User: The surface in question is a helix and its neighboring loops on a NUDIX domain-containing protein from Bacillales, covered by a 63-residue minibinder.

Target sequence: MINEKDNGQEFLDFIQIEESDVDSFLPIAGSYAVIKVNGDFLLCFNKWRNQWELPAGKREKNETISDCAFRELLEETGQMPDELKFSGLMKVRKEDGSVKYNPVFFGEMEILHPFQENEETTKIILWDKSCLEEPIDKVDHHLLKYLAHIWKVKMF

Starting binder: MSEEDRKRADAFLAVFRRQMAESNPEIIARLFFAQLERAAEGPGYTAEQVRYLREQMERHLNS

Folding the sequences together gives this model.
């Protein structure tokens, strides 16, 4: 069983577009980095929210959506894939009913670099789609199920 | 430093240099040094690799 943590947000859709077209979607929220290693997905356990999450966070001043994904991945997990490719926008309904768009970047790695606990993340896992003892963010879990389906990645 | 140790260090450097070429190099360089500090405190990289990486990035930024 996979326990989800519901913060009132809802995954609505994943929109495949060119990165150059991102600005026609507003508002643009924080970037996500989805990392696959031998069919498993990288998750990080957030110590403040006490849940499994995909690496993600808000842009800083003068930061592109690509740099944001690279930085959040690095800061939260210590991981540095050879390439992060823009894969599309995740459309999310917020608790107040309004919509936001999260850029999603994808990378593959053969093996993870060593992890050291940091200010945001207590542990990381390569999730094989089995049970999780701690909850996973509901929206992040829905994104992964969606991407696994369209990318034909074995979930079970 | 062994050949394998140098290759690992060069791979680390290459990721950041690639990102710098496509993005704001000042921001990416700041991330490099922050990550290098973390690498120095943890497993996986030797002190010699850390010194090598610092030297290579500083040289790159000054060229």
């Amino acid at each position: 069983m996979i326990n989800e943590k519901d913060n009132g947000q809802e995954f609505l859709d994943f929109i495949q577009i060119e990165e150059s077209d991102v600005d026609s979607f507003l508002p643009i929220a924080g970037s996500y980095a989805v990392i696959k290693v031998n069919g498993d997905f990288l998750l990080c356990f957030n110590k403040w929210r006490n849940q499994w999450e995909l690496p993600a966070g808000k842009r800083e001043k003068n930061e592109t959506i690509s740099d944001c994904a690279f930085r959040e991945l690095l800061e939260e997990t210590g991981q540095m894939p050879d390439e992060l490719k823009f894969s599309g926008l995740m459309k999310v309904r917020k608790e107040d009913g309004s919509v936001k768009y999260n850029p999603v970047f994808f990378g593959e790695m053969e093996i993870l670099h060593p992890f050291q606990e940091n200010e945001e993340t207590t542990k990381i896992i390569l999730w094989d789609k089995s049970c999780l003892e701690e909850p996973i963010d509901k929206v992040d879990h829905h994104l992964l199920k969606y991407l696994a389906h369209i990318w034909k990645v074995k979930m079970f | 430093m062994s050949e394998e140790d140098r290759k690992r260090a060069d791979a680390f450097l290459a990721v950041f240099r690639r990102q710098m070429a496509e993005s704001n190099p000042e921001i990416i360089a700041r991330l490099f040094f922050a990550q290098l500090e973390r690498a120095a405190e943890g497993p996986g990289y030797t002190a010699e690799q850390v010194r090598y990486l610092r030297e290579q990035m500083e040289r790159h930024l000054n060229s």

How should I read the trials?

Reply: All structures and outcomes are computed, with no experiment behind them. Each trial mutates the binder and is compared with the best design so far, initially the starting one.

User: What does Q35I do? Q35, in the binder's second helix, rests against target L74.

Reply: Predicted binding is weaker, and the model cannot place the binder reliably. Isoleucine branches close to the backbone and lacks glutamine's polar tip, and either difference may matter.

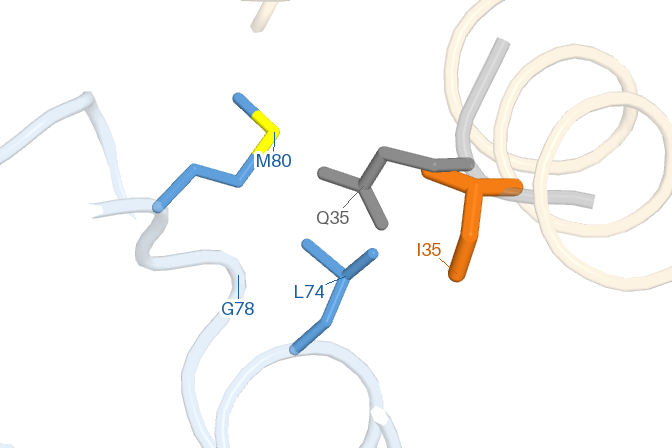
Q35I near target L74, G78 and M80, with the old side chain gray, the new one orange and target residues blue. Throughout, dashed lines are the polar contacts of just the one model drawn; the text goes by what most predictions agree on, which may be fewer bonds.

User: And V15W, in the first helix, where valine touches target F70 and M80?

Reply: It scores below the start, with an uncertain binding position. Tryptophan is probably too bulky for the space valine fills.

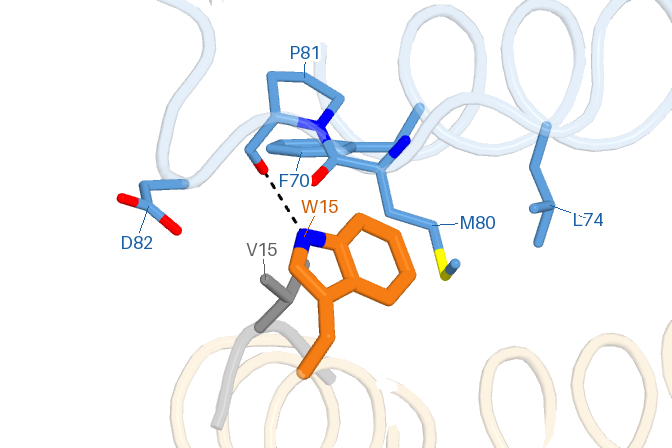
V15W with target F70, M80 and D82.

User: L31, in the second helix, lies against target F70 and R71. What about L31I?

Reply: The variant is inferior by the score, and no dependable arrangement emerges. These side chains are equal in size and both hydrophobic, which suggests that shape matters.

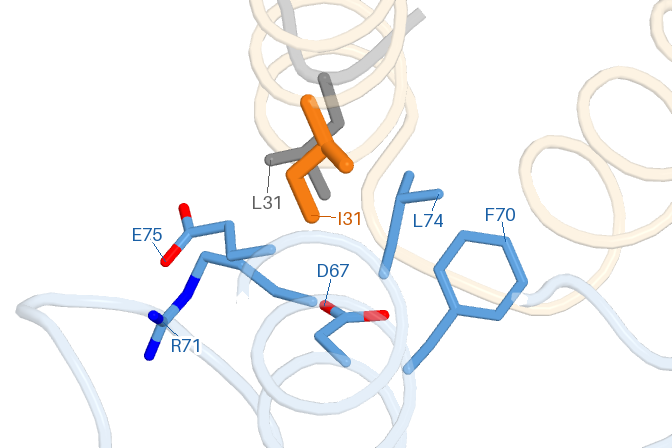
L31I with target F70, R71 and L74.

User: What happens with G44V, at a loop glycine that grazes target P114?

Reply: Predicted binding is about the same, so glycine stays. Valine settles against P114, and the backbone of binder R38 gains a hydrogen bond to target Q116, but these bring no net benefit.

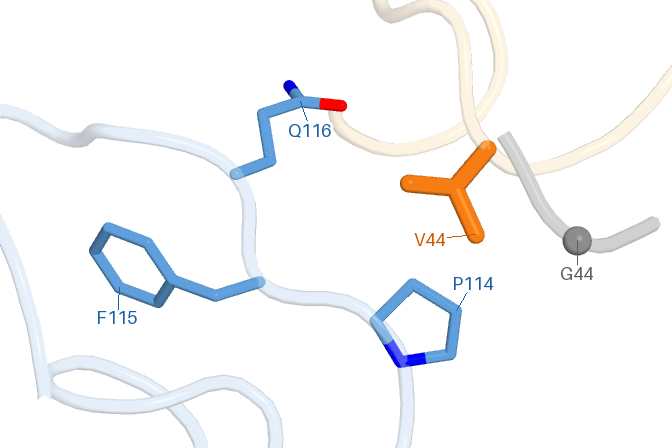
G44V beside target P114, F115 and Q116.

User: How does Q35R fare, putting arginine where glutamine meets target L74?

Reply: It scores below the start, and its placement is unreliable. With both a hydrophobic and a charged replacement losing ground, the site seems to prefer a neutral polar side chain.

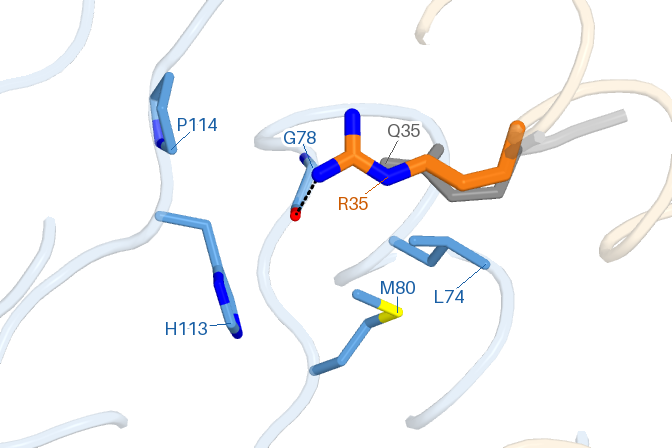
Q35R near target L74, M80 and P114.

User: R38, in the second helix, hydrogen-bonds to the backbone of target Q116. What about R38Q?

Reply: Predicted binding weakens, leaving no trustworthy picture of the complex. Glutamine can donate hydrogen bonds too, but may be too short to reach that loop.

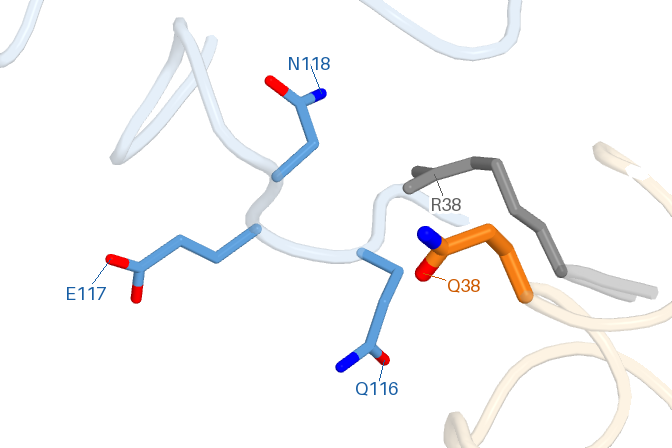
R38Q beside target Q116, E117 and N118.

User: And S23A? That serine, in the loop after the first helix, hydrogen-bonds to target D67.

Reply: By the score it is inferior, and the docking is uncertain. Alanine lacks the hydroxyl that pairs with the aspartate, a likely cause.

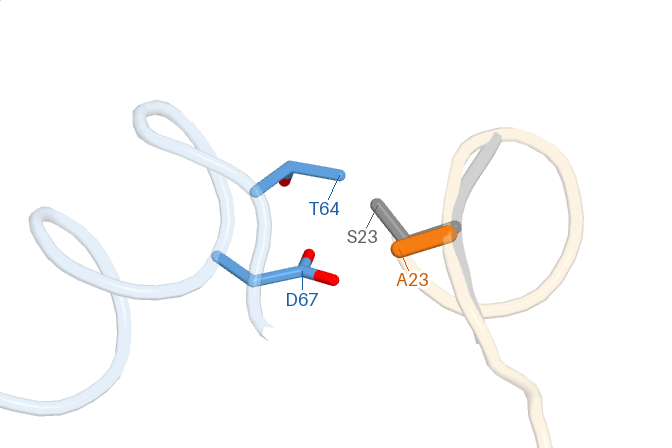
S23A near target T64 and D67, with the variant laid onto the earlier design's pose.

User: What does R18A do to the first helix, where arginine hydrogen-bonds to the backbone of target D82?

Reply: This scores below the start, with no well-defined binding position. A methyl group cannot make that bond, which may help hold this edge of the interface.

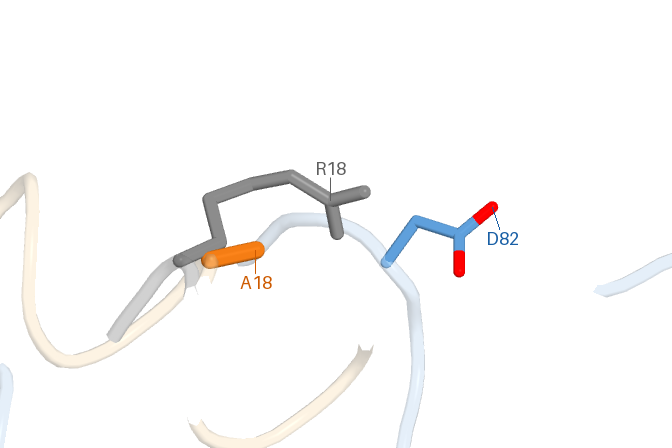
R18A beside target D82.

User: R30, in the second helix, only brushes target E60. What about R30H?

Reply: The two designs score about level, and arginine stays. Histidine makes no lasting contact with the target, so the position appears to contribute little in this design.

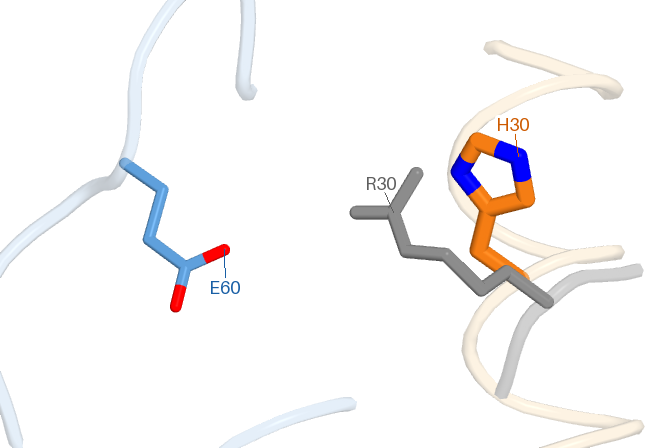
R30H near target E60.

User: What comes of L31Q, at the leucine touching target F70 and R71?

Reply: Predicted binding is weaker, and the model is unsure where the binder sits. A flexible amide probably covers this patch less well than leucine.

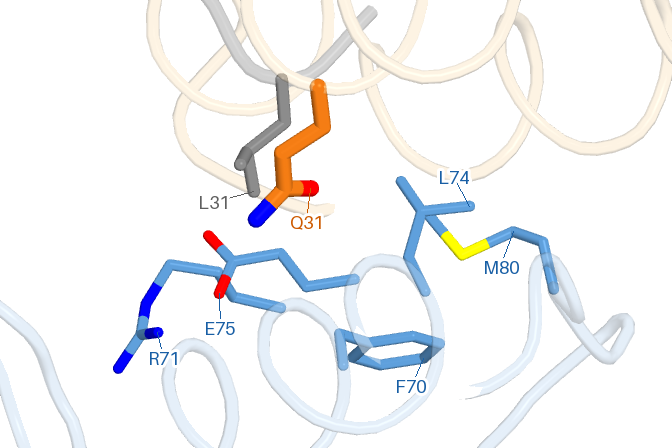
L31Q with target F70, R71 and L74.

User: And I27R? The isoleucine, early in the second helix, leans on target N62.

Reply: Predicted binding is stronger, making this the best design so far. Arginine hydrogen-bonds to the backbone of target K61 and N62 and lies along E63, while binder Y45 gains contact with target P114. A long, positive hydrogen-bond donor plausibly suits this polar, acidic stretch better than isoleucine.

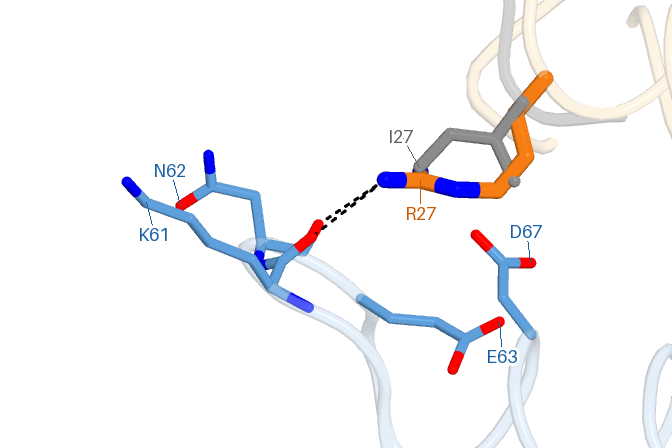
I27R with target K61, N62, E63 and D67.

User: With I27R in place, what does G42A do? This loop glycine just skims target Q116.

Reply: It is inferior by the score. Alanine does press against Q116, so the contacts leave the loss unexplained. The loop may need glycine's backbone freedom.

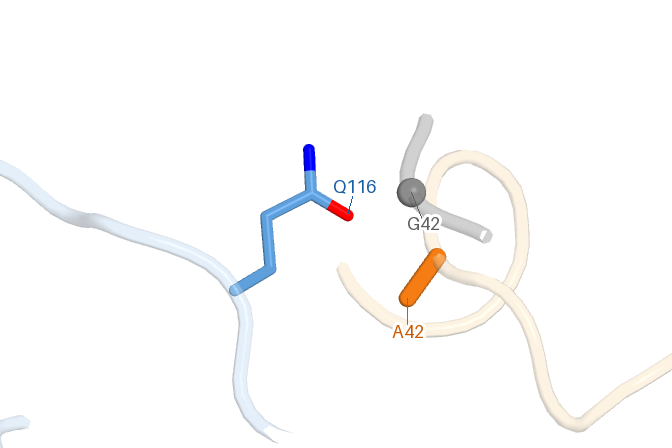
G42A beside target Q116.

User: F16, in the first helix, sits against target F70, L74 and M80. What about F16H?

Reply: It scores far below the best design so far, and no credible complex emerges. The smaller, more polar ring is probably a poor match for these hydrophobic neighbors.

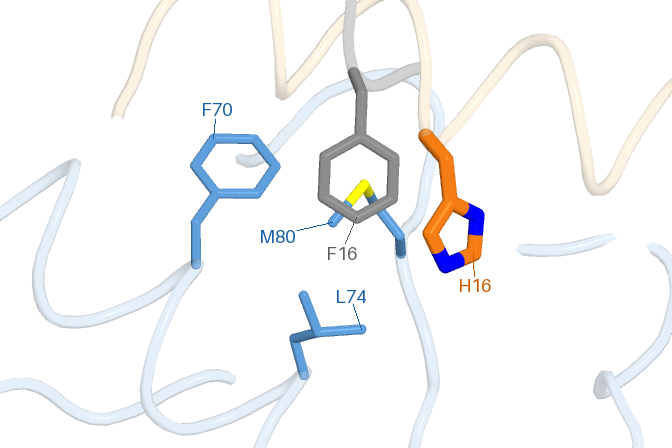
F16H with target F70, L74 and M80.

User: What about Q19R, on the same helix, where glutamine now touches only target F70?

Reply: Predicted binding is far stronger, and Q19R joins I27R. Arginine keeps the F70 contact and forms a salt bridge with target D67, likely helped by a hydrocarbon stem that ends in a positive charge. The packing also shifts: binder L31 reaches target L74 and E75, binder F32 meets F70, and binder F16 loses its hold on the hydrophobic patch.

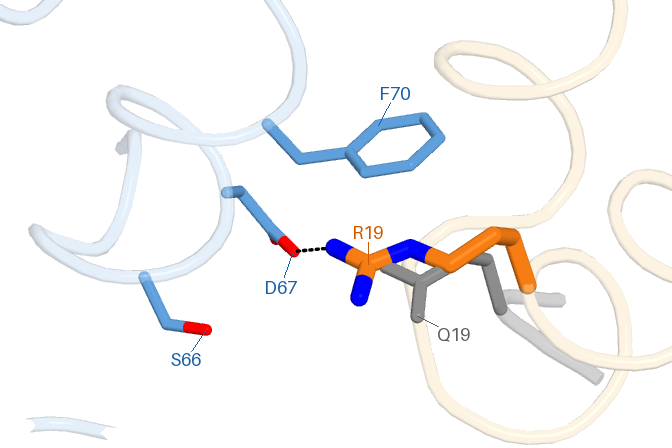
Q19R with target S66, D67 and F70.

User: How does L31Y fare, now that the leucine touches target F70, R71, L74 and E75?

Reply: It is superior by the score and is carried forward. Tyrosine lies against target D67 and R71 and hydrogen-bonds to E63. Binder R27 trades a salt bridge with target E60 for one with D67 and shifts its backbone bond from K61 to N62. Binder Q35 gains a hydrogen bond to target Q116, while binder F32 leaves L74. Tyrosine may offer a combination of flat packing surface and polar reach that isoleucine and glutamine lack, although those were tried in the starting design.

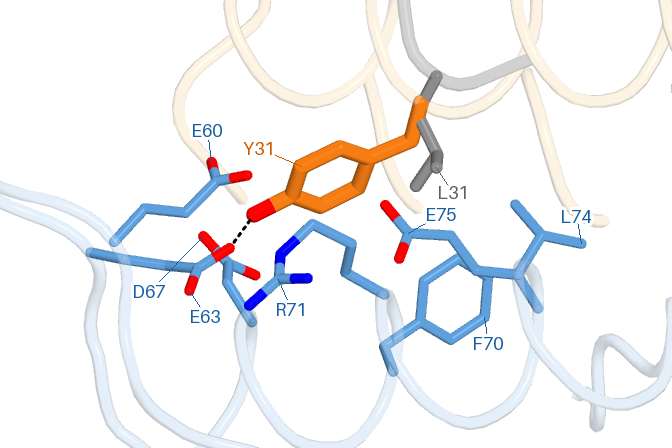
L31Y with target E63, D67, F70 and R71.

User: And R19L, replacing the arginine that pairs with target D67 and rests on F70?

Reply: Predicted binding is far weaker. The binder adopts a different pose, with leucine against target L74. Having no polar group to offer D67 may be what unsettles the earlier arrangement.

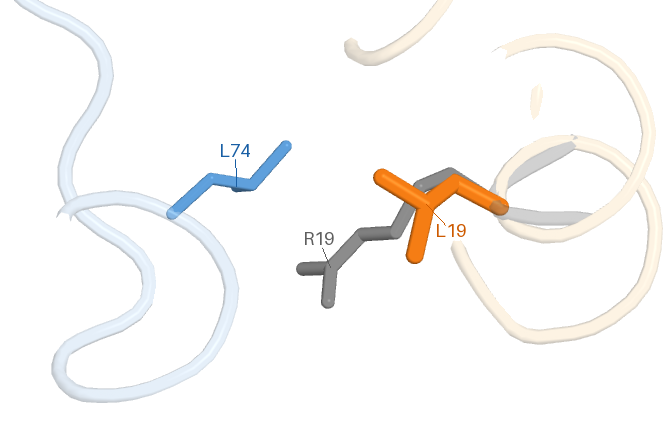
R19L near target L74, with the earlier binder laid onto the variant's pose.

User: What does R19K do at that same arginine, between target D67 and F70?

Reply: It scores roughly even with the best design so far, which keeps arginine. Lysine retains the F70 contact without the salt bridge. That suggests a long, positive side chain near D67 matters more than the exact pairing.

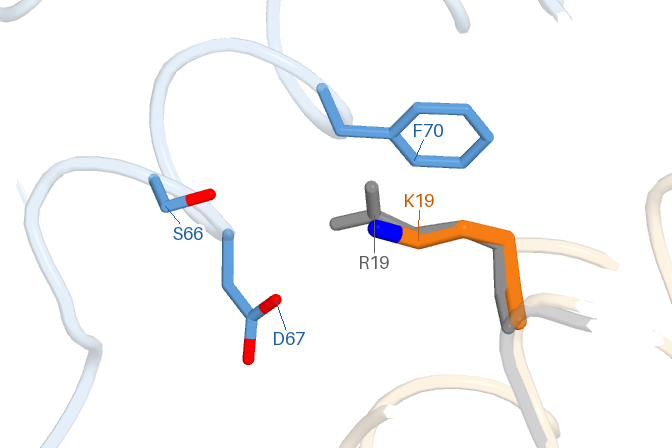
R19K with target S66, D67 and F70.

User: What about V15M, where valine still touches target F70 and M80?

Reply: The design is far inferior by the score. Methionine keeps those contacts and reaches target D82, and binder F32 gains M80, but binder Q35 and the backbone of binder P43 lose their hydrogen bonds to target Q116. As with tryptophan, extra bulk may be the trouble, here perhaps nudging the binder away from that loop.

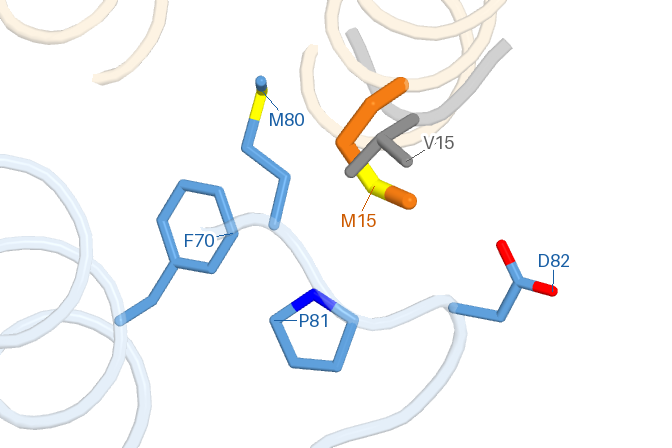
V15M with target F70, M80 and D82.

User: And R27K? The arginine bonds to the backbone of target N62, lies along E63 and pairs with D67.

Reply: Predicted binding is essentially unchanged, so arginine stays. Lysine hydrogen-bonds to the backbone of target K61 and touches N62, while binder Y31 loses contact with D67. Either long, positive donor seems able to serve this loop.

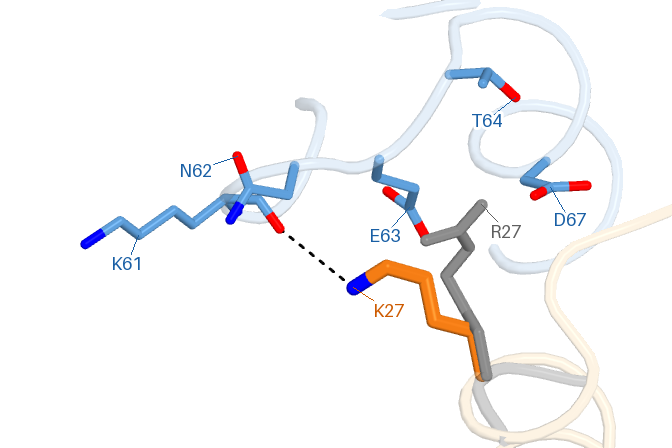
R27K with target K61, N62, E63 and D67.

User: Which design comes out best overall?

Reply: The one carrying Q19R/I27R/L31Y. It scores far above the start, and its interface is predicted with confidence.

Final binder: MSEEDRKRADAFLAVFRRRMAESNPERIARYFFAQLERAAEGPGYTAEQVRYLREQMERHLNS

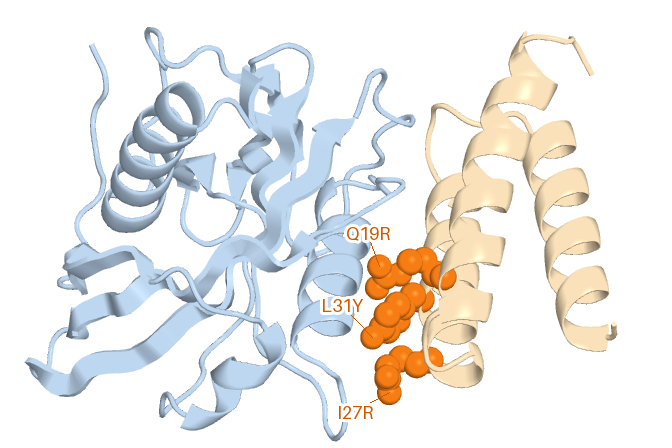
The final complex, target pale blue and binder pale orange, with side chains that differ from the start as orange spheres.

User: What does this target want from a binder?

Reply: The predictions favor polar and positive groups around the target's acidic E60, E63 and D67. That means arginine or lysine at binder positions 19 and 27, serine at 23, and tyrosine at 31, bonding to E63 while lying against R71. Binder R30 pairs with E60 in the final design, though its replacement made little difference earlier.

The target's hydrophobic F70 and M80 are covered by binder F12, V15 and F32, with a small side chain favored at 15. Phenylalanine is preferred to histidine at 16, although that comparison precedes the loss of its direct contacts.

At the edges, the predictions favor keeping binder R18, bonded to the backbone of target D82, and Q35, spanning target L74 and Q116. They also favor R38, which ends up against target E75, and G42, in the loop where binder P43 and Y45 meet target Q116 and P114.

They disfavor extra bulk at 15, leucine at 19, isoleucine or glutamine at 31, isoleucine or arginine at 35, and trimming the polar side chains at 18, 23 and 38. An added contact alone is no guarantee of stronger predicted binding, as G44V, G42A and V15M show.